Binder design against a four helix bundle protein from Gemmatimonadota

Target sequence: MSAFERLDAWKVCHELVLALHRFIKSLPDSQQDDALICDVMRAAILATAKIARGSGTHHRRMFQRCVDLAAGQLGELGYHLMMAREFGVLPPEKWKEFDALRGRAVFYTFKLYISLGVSPDAGTSPDTEGEGVRDP

Starting minibinder: SEELDEEIDELLREASNASPEAKAKVRSSLQIYAGSVEDFDPAVLKEIAKALLALMSAGKSLSGNRDKVVAEFPPSDQPQARELFRFIAFKFRR

A model of the two together, with the target as the first chain:
């Protein structure tokens, strides 16, 4: 069993990917290759893959960064789901289902992100991530 | 649940100075948390949401005020209060 298979964040993201796949397979053939549907599936898979990639590193900070990128992919997935709904490909009940699963994925990704946090900055800096970038 | 949704609606009505965007994100965060956490205290959820909406309305730092807000809770509630505060703040950075 791979290390990522024990992570709740990965499990919830994986379940989302599987639920999306089942829905896509239920669509008429003409819609399964729709660009909006492909974007949805790709974003969900990339979020899941970012967590798996991070779990394979020996560096906790790099793992945490991969998990943060997974949260970003889940945000992008939210946009693609919204577009699929707006263009009539995603029924309202399915949009509610997938948005709820995405929300759970975000929450478990947040928990993993926090658990990988290093020593807290004792409030000395408002935002330490992305700091240290100097104007060239 | 319907009971939680009513409490959220009441809380958001009372936060008249909060932007619609802040209210929407807090609502979403509370619903996600309640659906993901088996053992939550609705009173903790309500009070943390009120505190965050107040901080955002005042333009105050969320991270800078977290410990002060959490410290106002009974010690047994502080872990959940801290987790929820951090989750909502995490969502607002997105």

All structures and binding effects here are predictions from scoring computer-built complexes, not measurements.

Design 1. F90→E + R94→I ranks far worse than the starting sequence. In the parent, binder F90 on helix 5 lies against target A71, F110 and Y113, while R94 at the C-terminus forms a salt bridge with target D68 and touches A71. The variant has no reliable placement on the target. A carboxylate in a hydrophobic site and the loss of an ion pair are both plausible costs, but their shares cannot be separated. The starting sequence remains the parent.

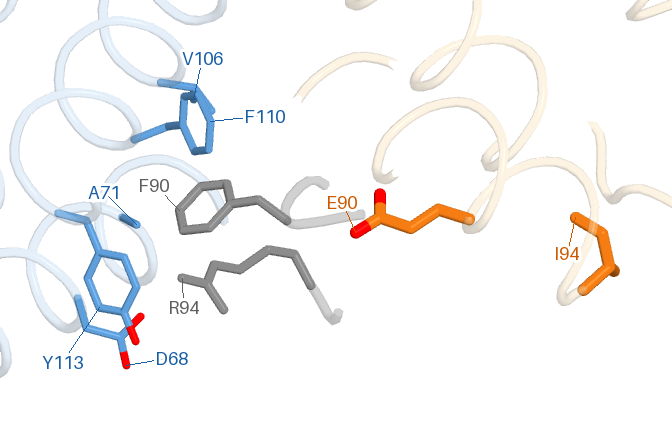
F90→E + R94→I overlaid on the parent's pose near target D68, A71, F110 and Y113, with old side chains gray, new ones orange and target residues blue. Dashes in these pictures mark polar contacts in a single prediction; only those that persist from model to model count as bonds in the text.

Design 2. S63→W is predicted to impair binding. Binder position 63 lies in a loop, and neither serine nor tryptophan makes a persistent contact with the target. A bulky ring might disturb the loop, but the contacts do not account for the result. S63 stays.

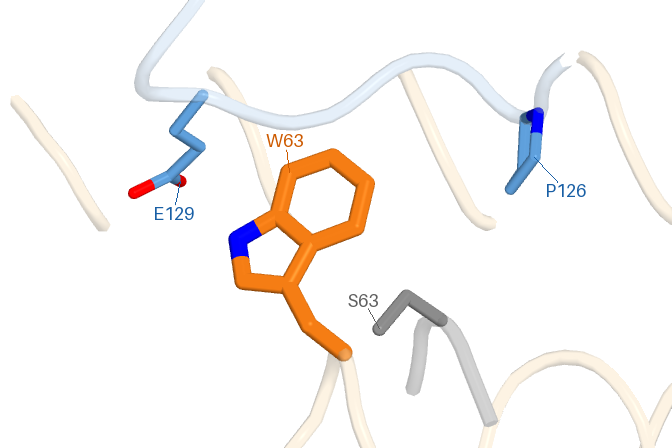
S63→W, with target P126 and E129.

Design 3. With F90→Y, predicted affinity is essentially unchanged. The tyrosine ring still rests against target F110 and Y113, and its hydroxyl forms a hydrogen bond to target D68, while the contact with A71 goes. The polar gain may roughly offset the lost packing. The parent sequence keeps F90.

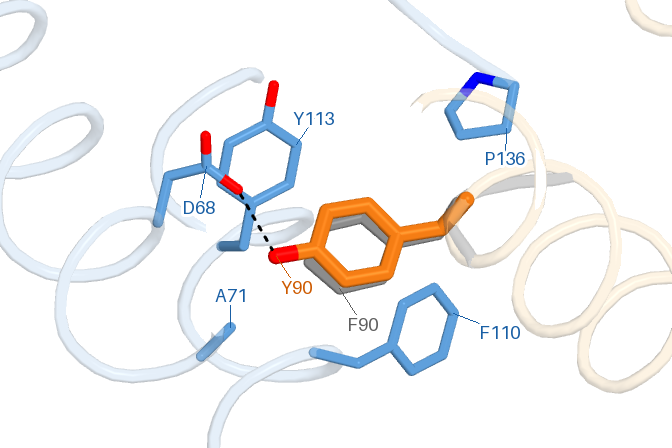
F90→Y, with the parent binder overlaid on the new pose beside target D68, A71, F110 and Y113.

Design 4. I32→Q + F87→V is far inferior by the score. Binder I32 on helix 2 normally sits over target G103, where the absence of a side chain lets a hydrophobic group approach the helix closely. Binder F87 on helix 5 lies against target F107 and F110. With a polar amide at one position and a much smaller side chain at the other, the model finds no dependable binding mode. Either edit could be responsible, and neither is kept.

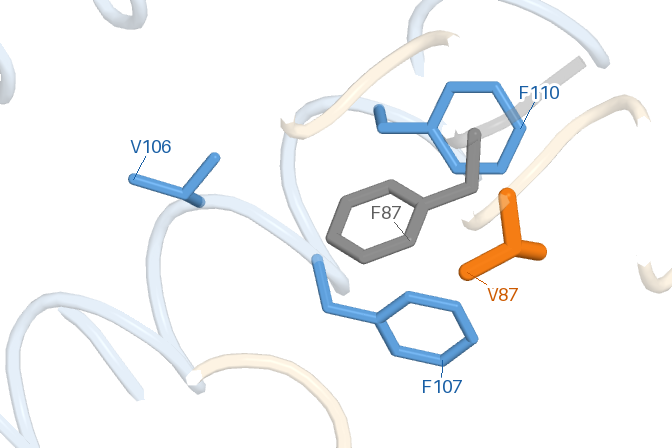
F87→V overlaid on the parent's pose, with target V106, F107 and F110.

Design 5. Y33→R makes the modelled interaction much weaker. Binder Y33 on helix 2 presses against target F107, and with arginine in its place the complex is no longer predicted with confidence. Arginine can pair with aromatic rings, but here a flexible, charged chain appears to be a poor substitute for tyrosine's rigid face. Y33 is retained.

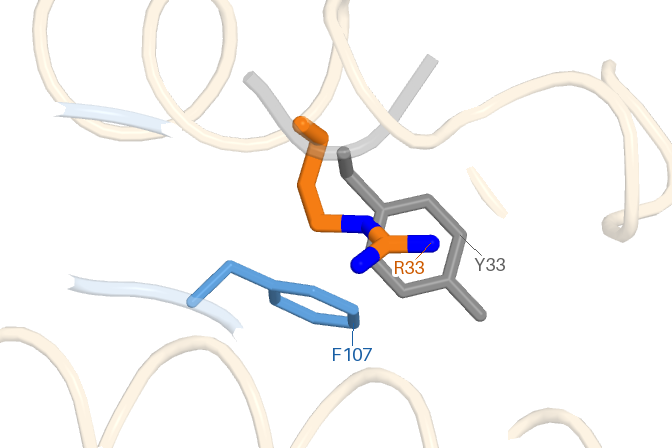
Y33→R overlaid on the parent's pose beside target F107.

Design 6. For E83→Y, predicted affinity falls sharply. Binder E83 on helix 5 only grazes target F107, F110 and K111, so it looks like a place where a ring could add packing. Yet the tyrosine variant has no well-defined position on the target. The ring may crowd the interface, or the negative charge near K111 may matter more than such light contact suggests. The edit is dropped.

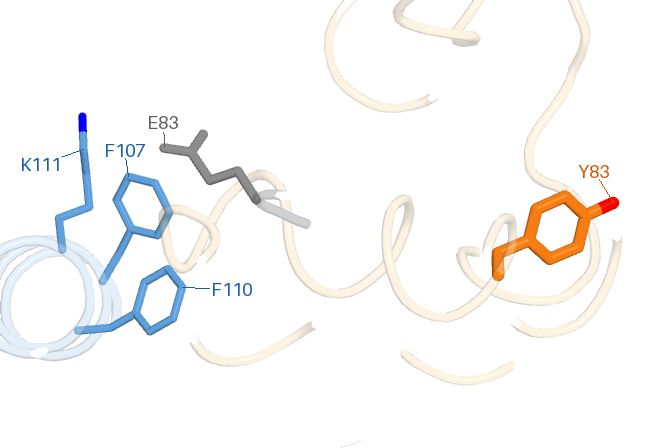
E83→Y overlaid on the parent's pose, with target F107, F110 and K111.

Design 7. S36→P ranks far below the parent sequence. Binder S36, at the end of helix 2, touches target F107, whereas the proline variant cannot be placed reliably. Proline lacks a backbone NH and tends to distort helices, so it may displace the segment that also presents binder I32, Y33 and V37 to the target. The parent is unchanged.

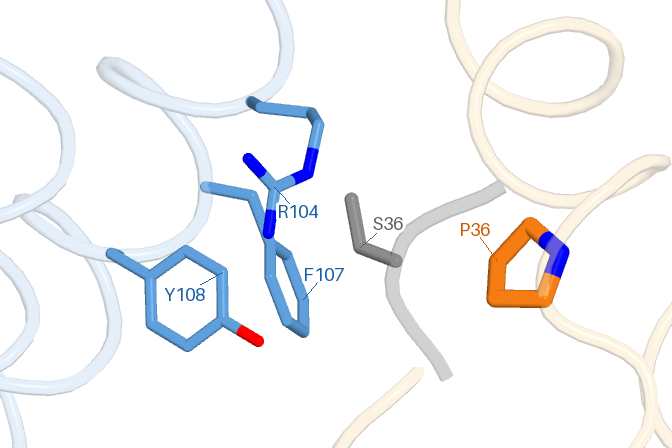
S36→P overlaid on the parent's pose, with target R104, F107 and Y108.

Design 8. E83→W is predicted to impair binding severely. Glutamate's faint contacts with target F107, F110 and K111 give way to a complex with no trustworthy arrangement. Tryptophan, like tyrosine, adds bulk and removes the charge, so these variants cannot tell the two effects apart. E83 stays.

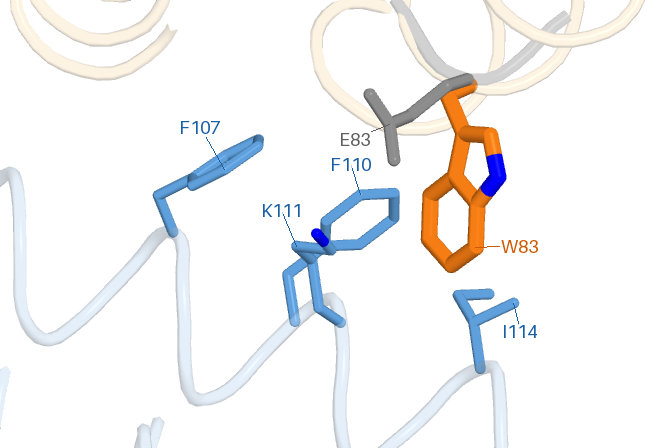
E83→W overlaid on the parent's pose, with target F107, F110, K111 and I114.

Design 9. G35→S scores about level with the parent sequence. Binder G35 on helix 2 just brushes target R104, and the serine has no lasting target contact. Elsewhere, binder E83 gains a salt bridge with target K111, without a net benefit. Position 35 seems peripheral enough to accept this small change, which is not carried forward.

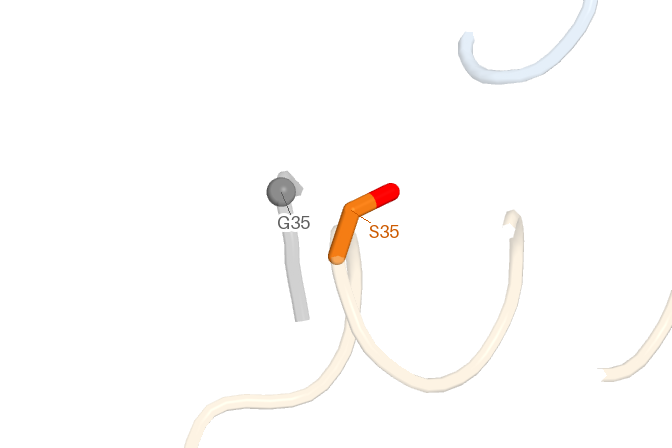
G35→S, with no target residue near enough to be drawn.

Design 10. R86→T + F90→E is inferior by the score. The binder shifts on the target. On helix 5, T86 still touches target F110 and I114 as arginine did, but E90 reaches only F110, giving up the phenylalanine's contacts with A71 and Y113. Poorer coverage of this hydrophobic patch is a likely cost, although neither edit is tested alone. Both are discarded.

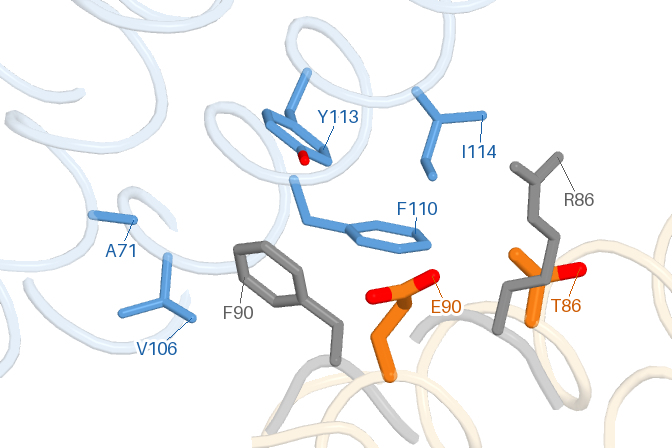
R86→T + F90→E, with target A71, F110, Y113 and I114.

Design 11. F90→L causes a large drop in predicted affinity. Leucine is still hydrophobic, yet the packing against target A71, F110 and Y113 is replaced by an uncertain binding mode. Since tyrosine is tolerated in this same parent, the site seems to need the reach and flat face of an aromatic ring. F90 is kept.

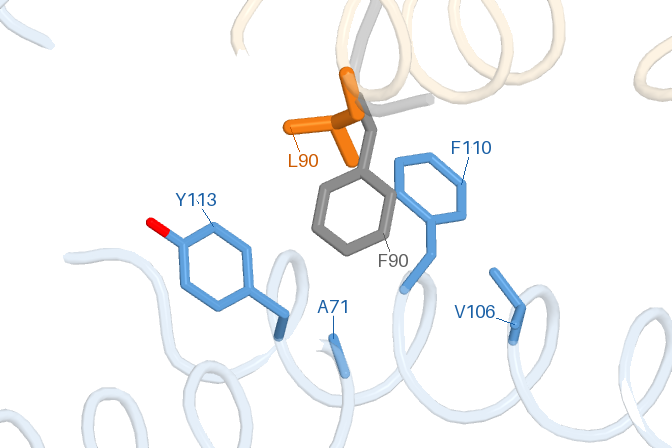
F90→L overlaid on the parent's pose, with target A71, F110 and Y113.

Design 12. With E83→D, the modelled interaction gets weaker. Where glutamate lightly touches target F107, F110 and K111, aspartate forms a salt bridge with K111, and the binder's position changes. The shorter side chain may reach the lysine only at the expense of fit elsewhere, so a new salt bridge need not be a net gain. The parent sequence retains E83.

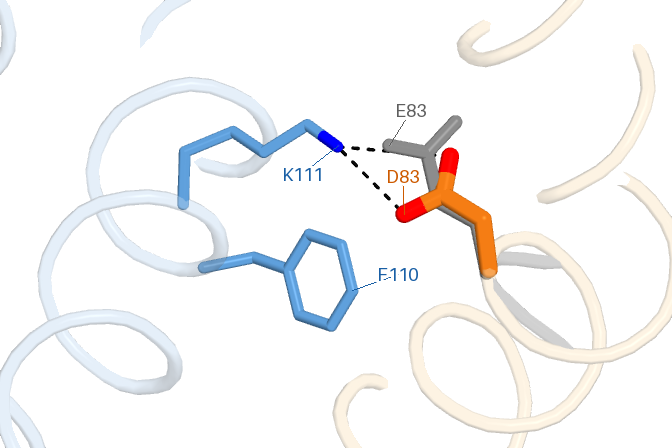
E83→D, with the parent binder overlaid on the new pose beside target F110 and K111.

Design 13. E83→S ranks far worse. Serine is too small to crowd target F107, F110 or K111, yet this variant also lacks a credible placement. Bulk alone therefore cannot explain the results at binder position 83. All the uncharged replacements lose heavily and aspartate loses less, which suggests that negative charge matters most and that glutamate's length positions it best. E83 stays.

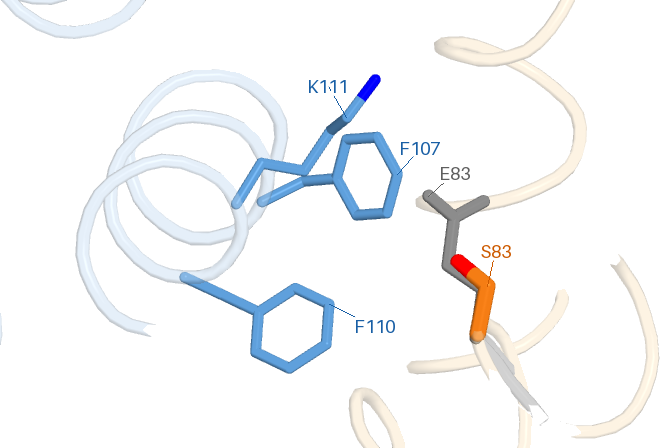
E83→S overlaid on the parent's pose, with target F107, F110 and K111.

Design 14. R94→H is predicted to improve binding. At the binder's C-terminus, the salt bridge to target D68 becomes a hydrogen bond, and the histidine lies against D68 as well as A71. A compact ring may sit more snugly on this part of the target helix than a long, mobile arginine, while still giving the carboxylate a polar partner. This design becomes the parent sequence.

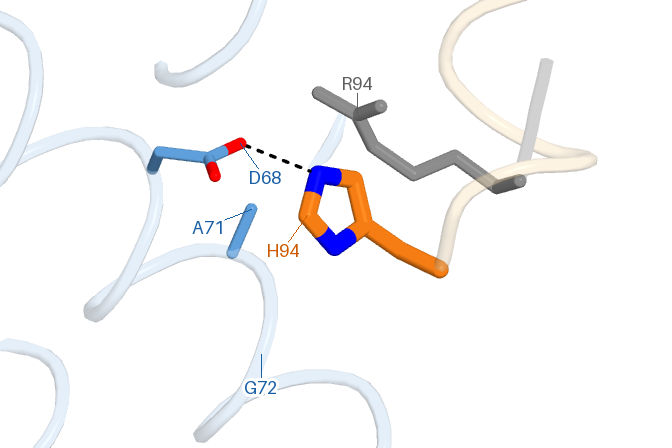
R94→H, with target D68, A71 and G72.

Design 15. With S36→E, predicted affinity rises. The glutamate on binder helix 2 keeps serine's contact with target F107, and also lies along target R104 and forms a salt bridge with it. Unlike proline, glutamate is comfortable in a helix, and its length probably lets it pair with a charge beside the aromatic patch without sacrificing packing. The new parent sequence carries E36 and H94.

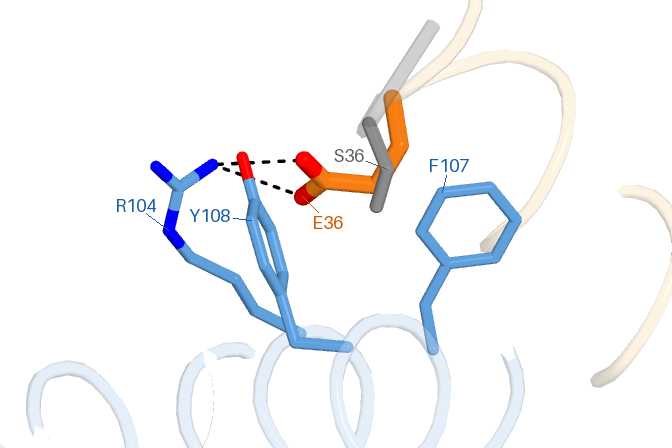
S36→E, with target R104, F107 and Y108.

Design 16. S63→R + R86→L is superior by the score. The binder repositions and engages the target's C-terminal loop. Binder position 63, previously without a stable contact, now rests against target D121 and forms a main-chain hydrogen bond with it, while the arginine makes a salt bridge with target D135. Binder L86 keeps the contact with target F110 and exchanges I114 for P120, nonpolar surroundings that suit leucine. Unedited binder residues join in: R66 forms a hydrogen bond to target S119 and a salt bridge with D121, and F85 also meets D121. The gain plausibly comes from this wider interface, but cannot be assigned to either edit alone. Both enter the parent sequence.

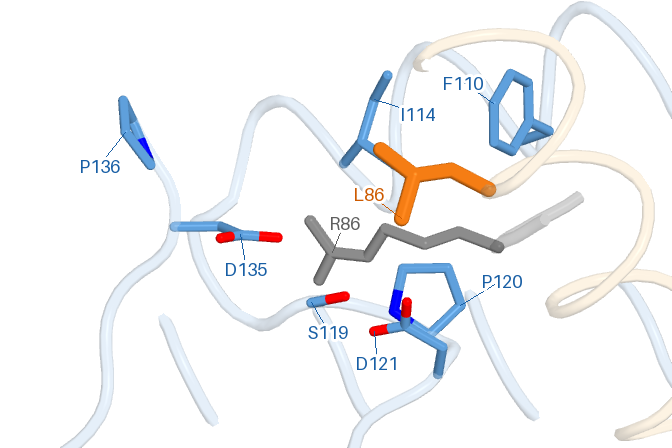
R86→L, with target F110, I114, P120 and D121.

Design 17. D5→N + E6→R leaves the ranking about the same. Both positions are on binder helix 1 and have no consistent target contact before or after. Making the binder more positive away from the interface appears to matter little, and the edits are not adopted.

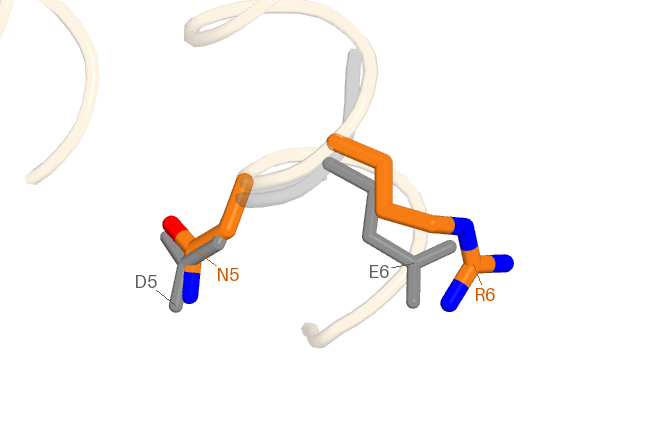
D5→N + E6→R, with no target residue close enough to be shown.

Design 18. F90→Y makes the modelled interaction far weaker. In the current parent, binder F90 is surrounded by target A71, T109, F110, Y113 and P120. Tyrosine keeps A71, F110 and Y113 and forms a hydrogen bond to T109, but loses P120, and the binder moves. Binder R63 loses its main-chain hydrogen bond to target D121, and R66 loses its links to S119 and D121. The same edit is neutral in design 3, so its effect depends on context: with the target loop drawn in, the hydroxyl may fit only by disrupting those contacts. F90 stays.

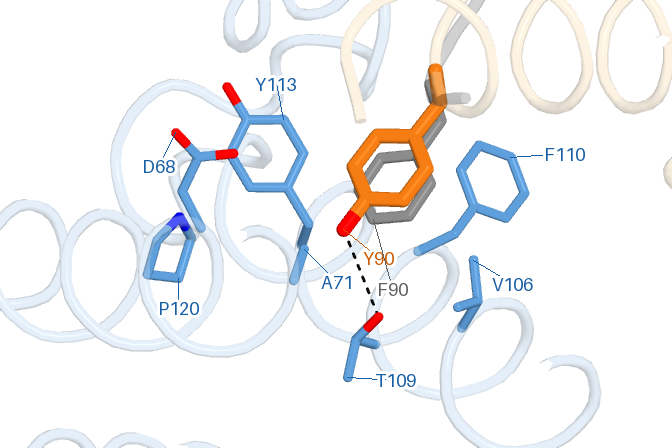
F90→Y, with target A71, T109, F110, Y113 and P120.

The best overall is design 16, which carries S36→E + S63→R + R86→L + R94→H. It ranks far better than the starting sequence, and its interface is predicted with confidence.

Final minibinder: SEELDEEIDELLREASNASPEAKAKVRSSLQIYAGEVEDFDPAVLKEIAKALLALMSAGKSLRGNRDKVVAEFPPSDQPQARELFLFIAFKFRH

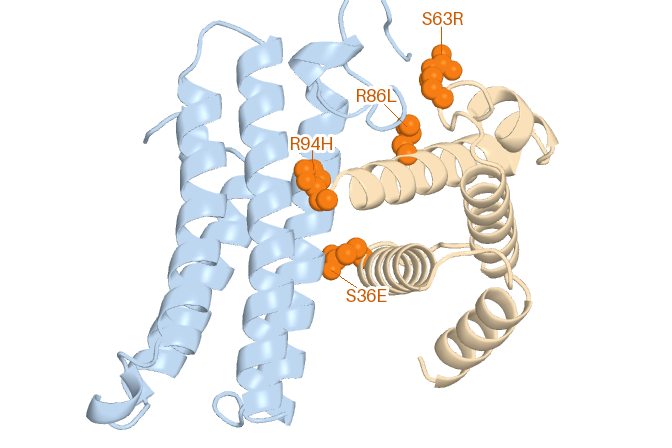
The whole final complex, with the target pale blue, the binder pale orange and side chains that differ from the start as orange spheres.

The predictions favor a binder that covers the target's hydrophobic face around F107, F110 and Y113. Binder I32 sits over target G103, Y33 and V37 meet F107, and F87 spans V106, F107 and F110. Binder position 90 is best served by phenylalanine, with a nonpolar L86 nearby against target F110 and P120.

Around that core, the predictions favor matched polar partners: glutamate at binder position 36 for target R104, glutamate at 83 for K111, and histidine at 94 for D68. In the final model, binder R93 also pairs with target D68, while R63 and R66 hold the acidic loop through D121 and D135. Binder K91 sits near the like charge of target R102, a possible liability that remains untested.

The models disfavor replacing the binder's interface aromatics with charged or smaller side chains, putting proline at 36 or tryptophan at 63, and removing or shortening the acid at 83. Once the target loop is engaged, they also disfavor adding even a hydroxyl to the ring at binder position 90.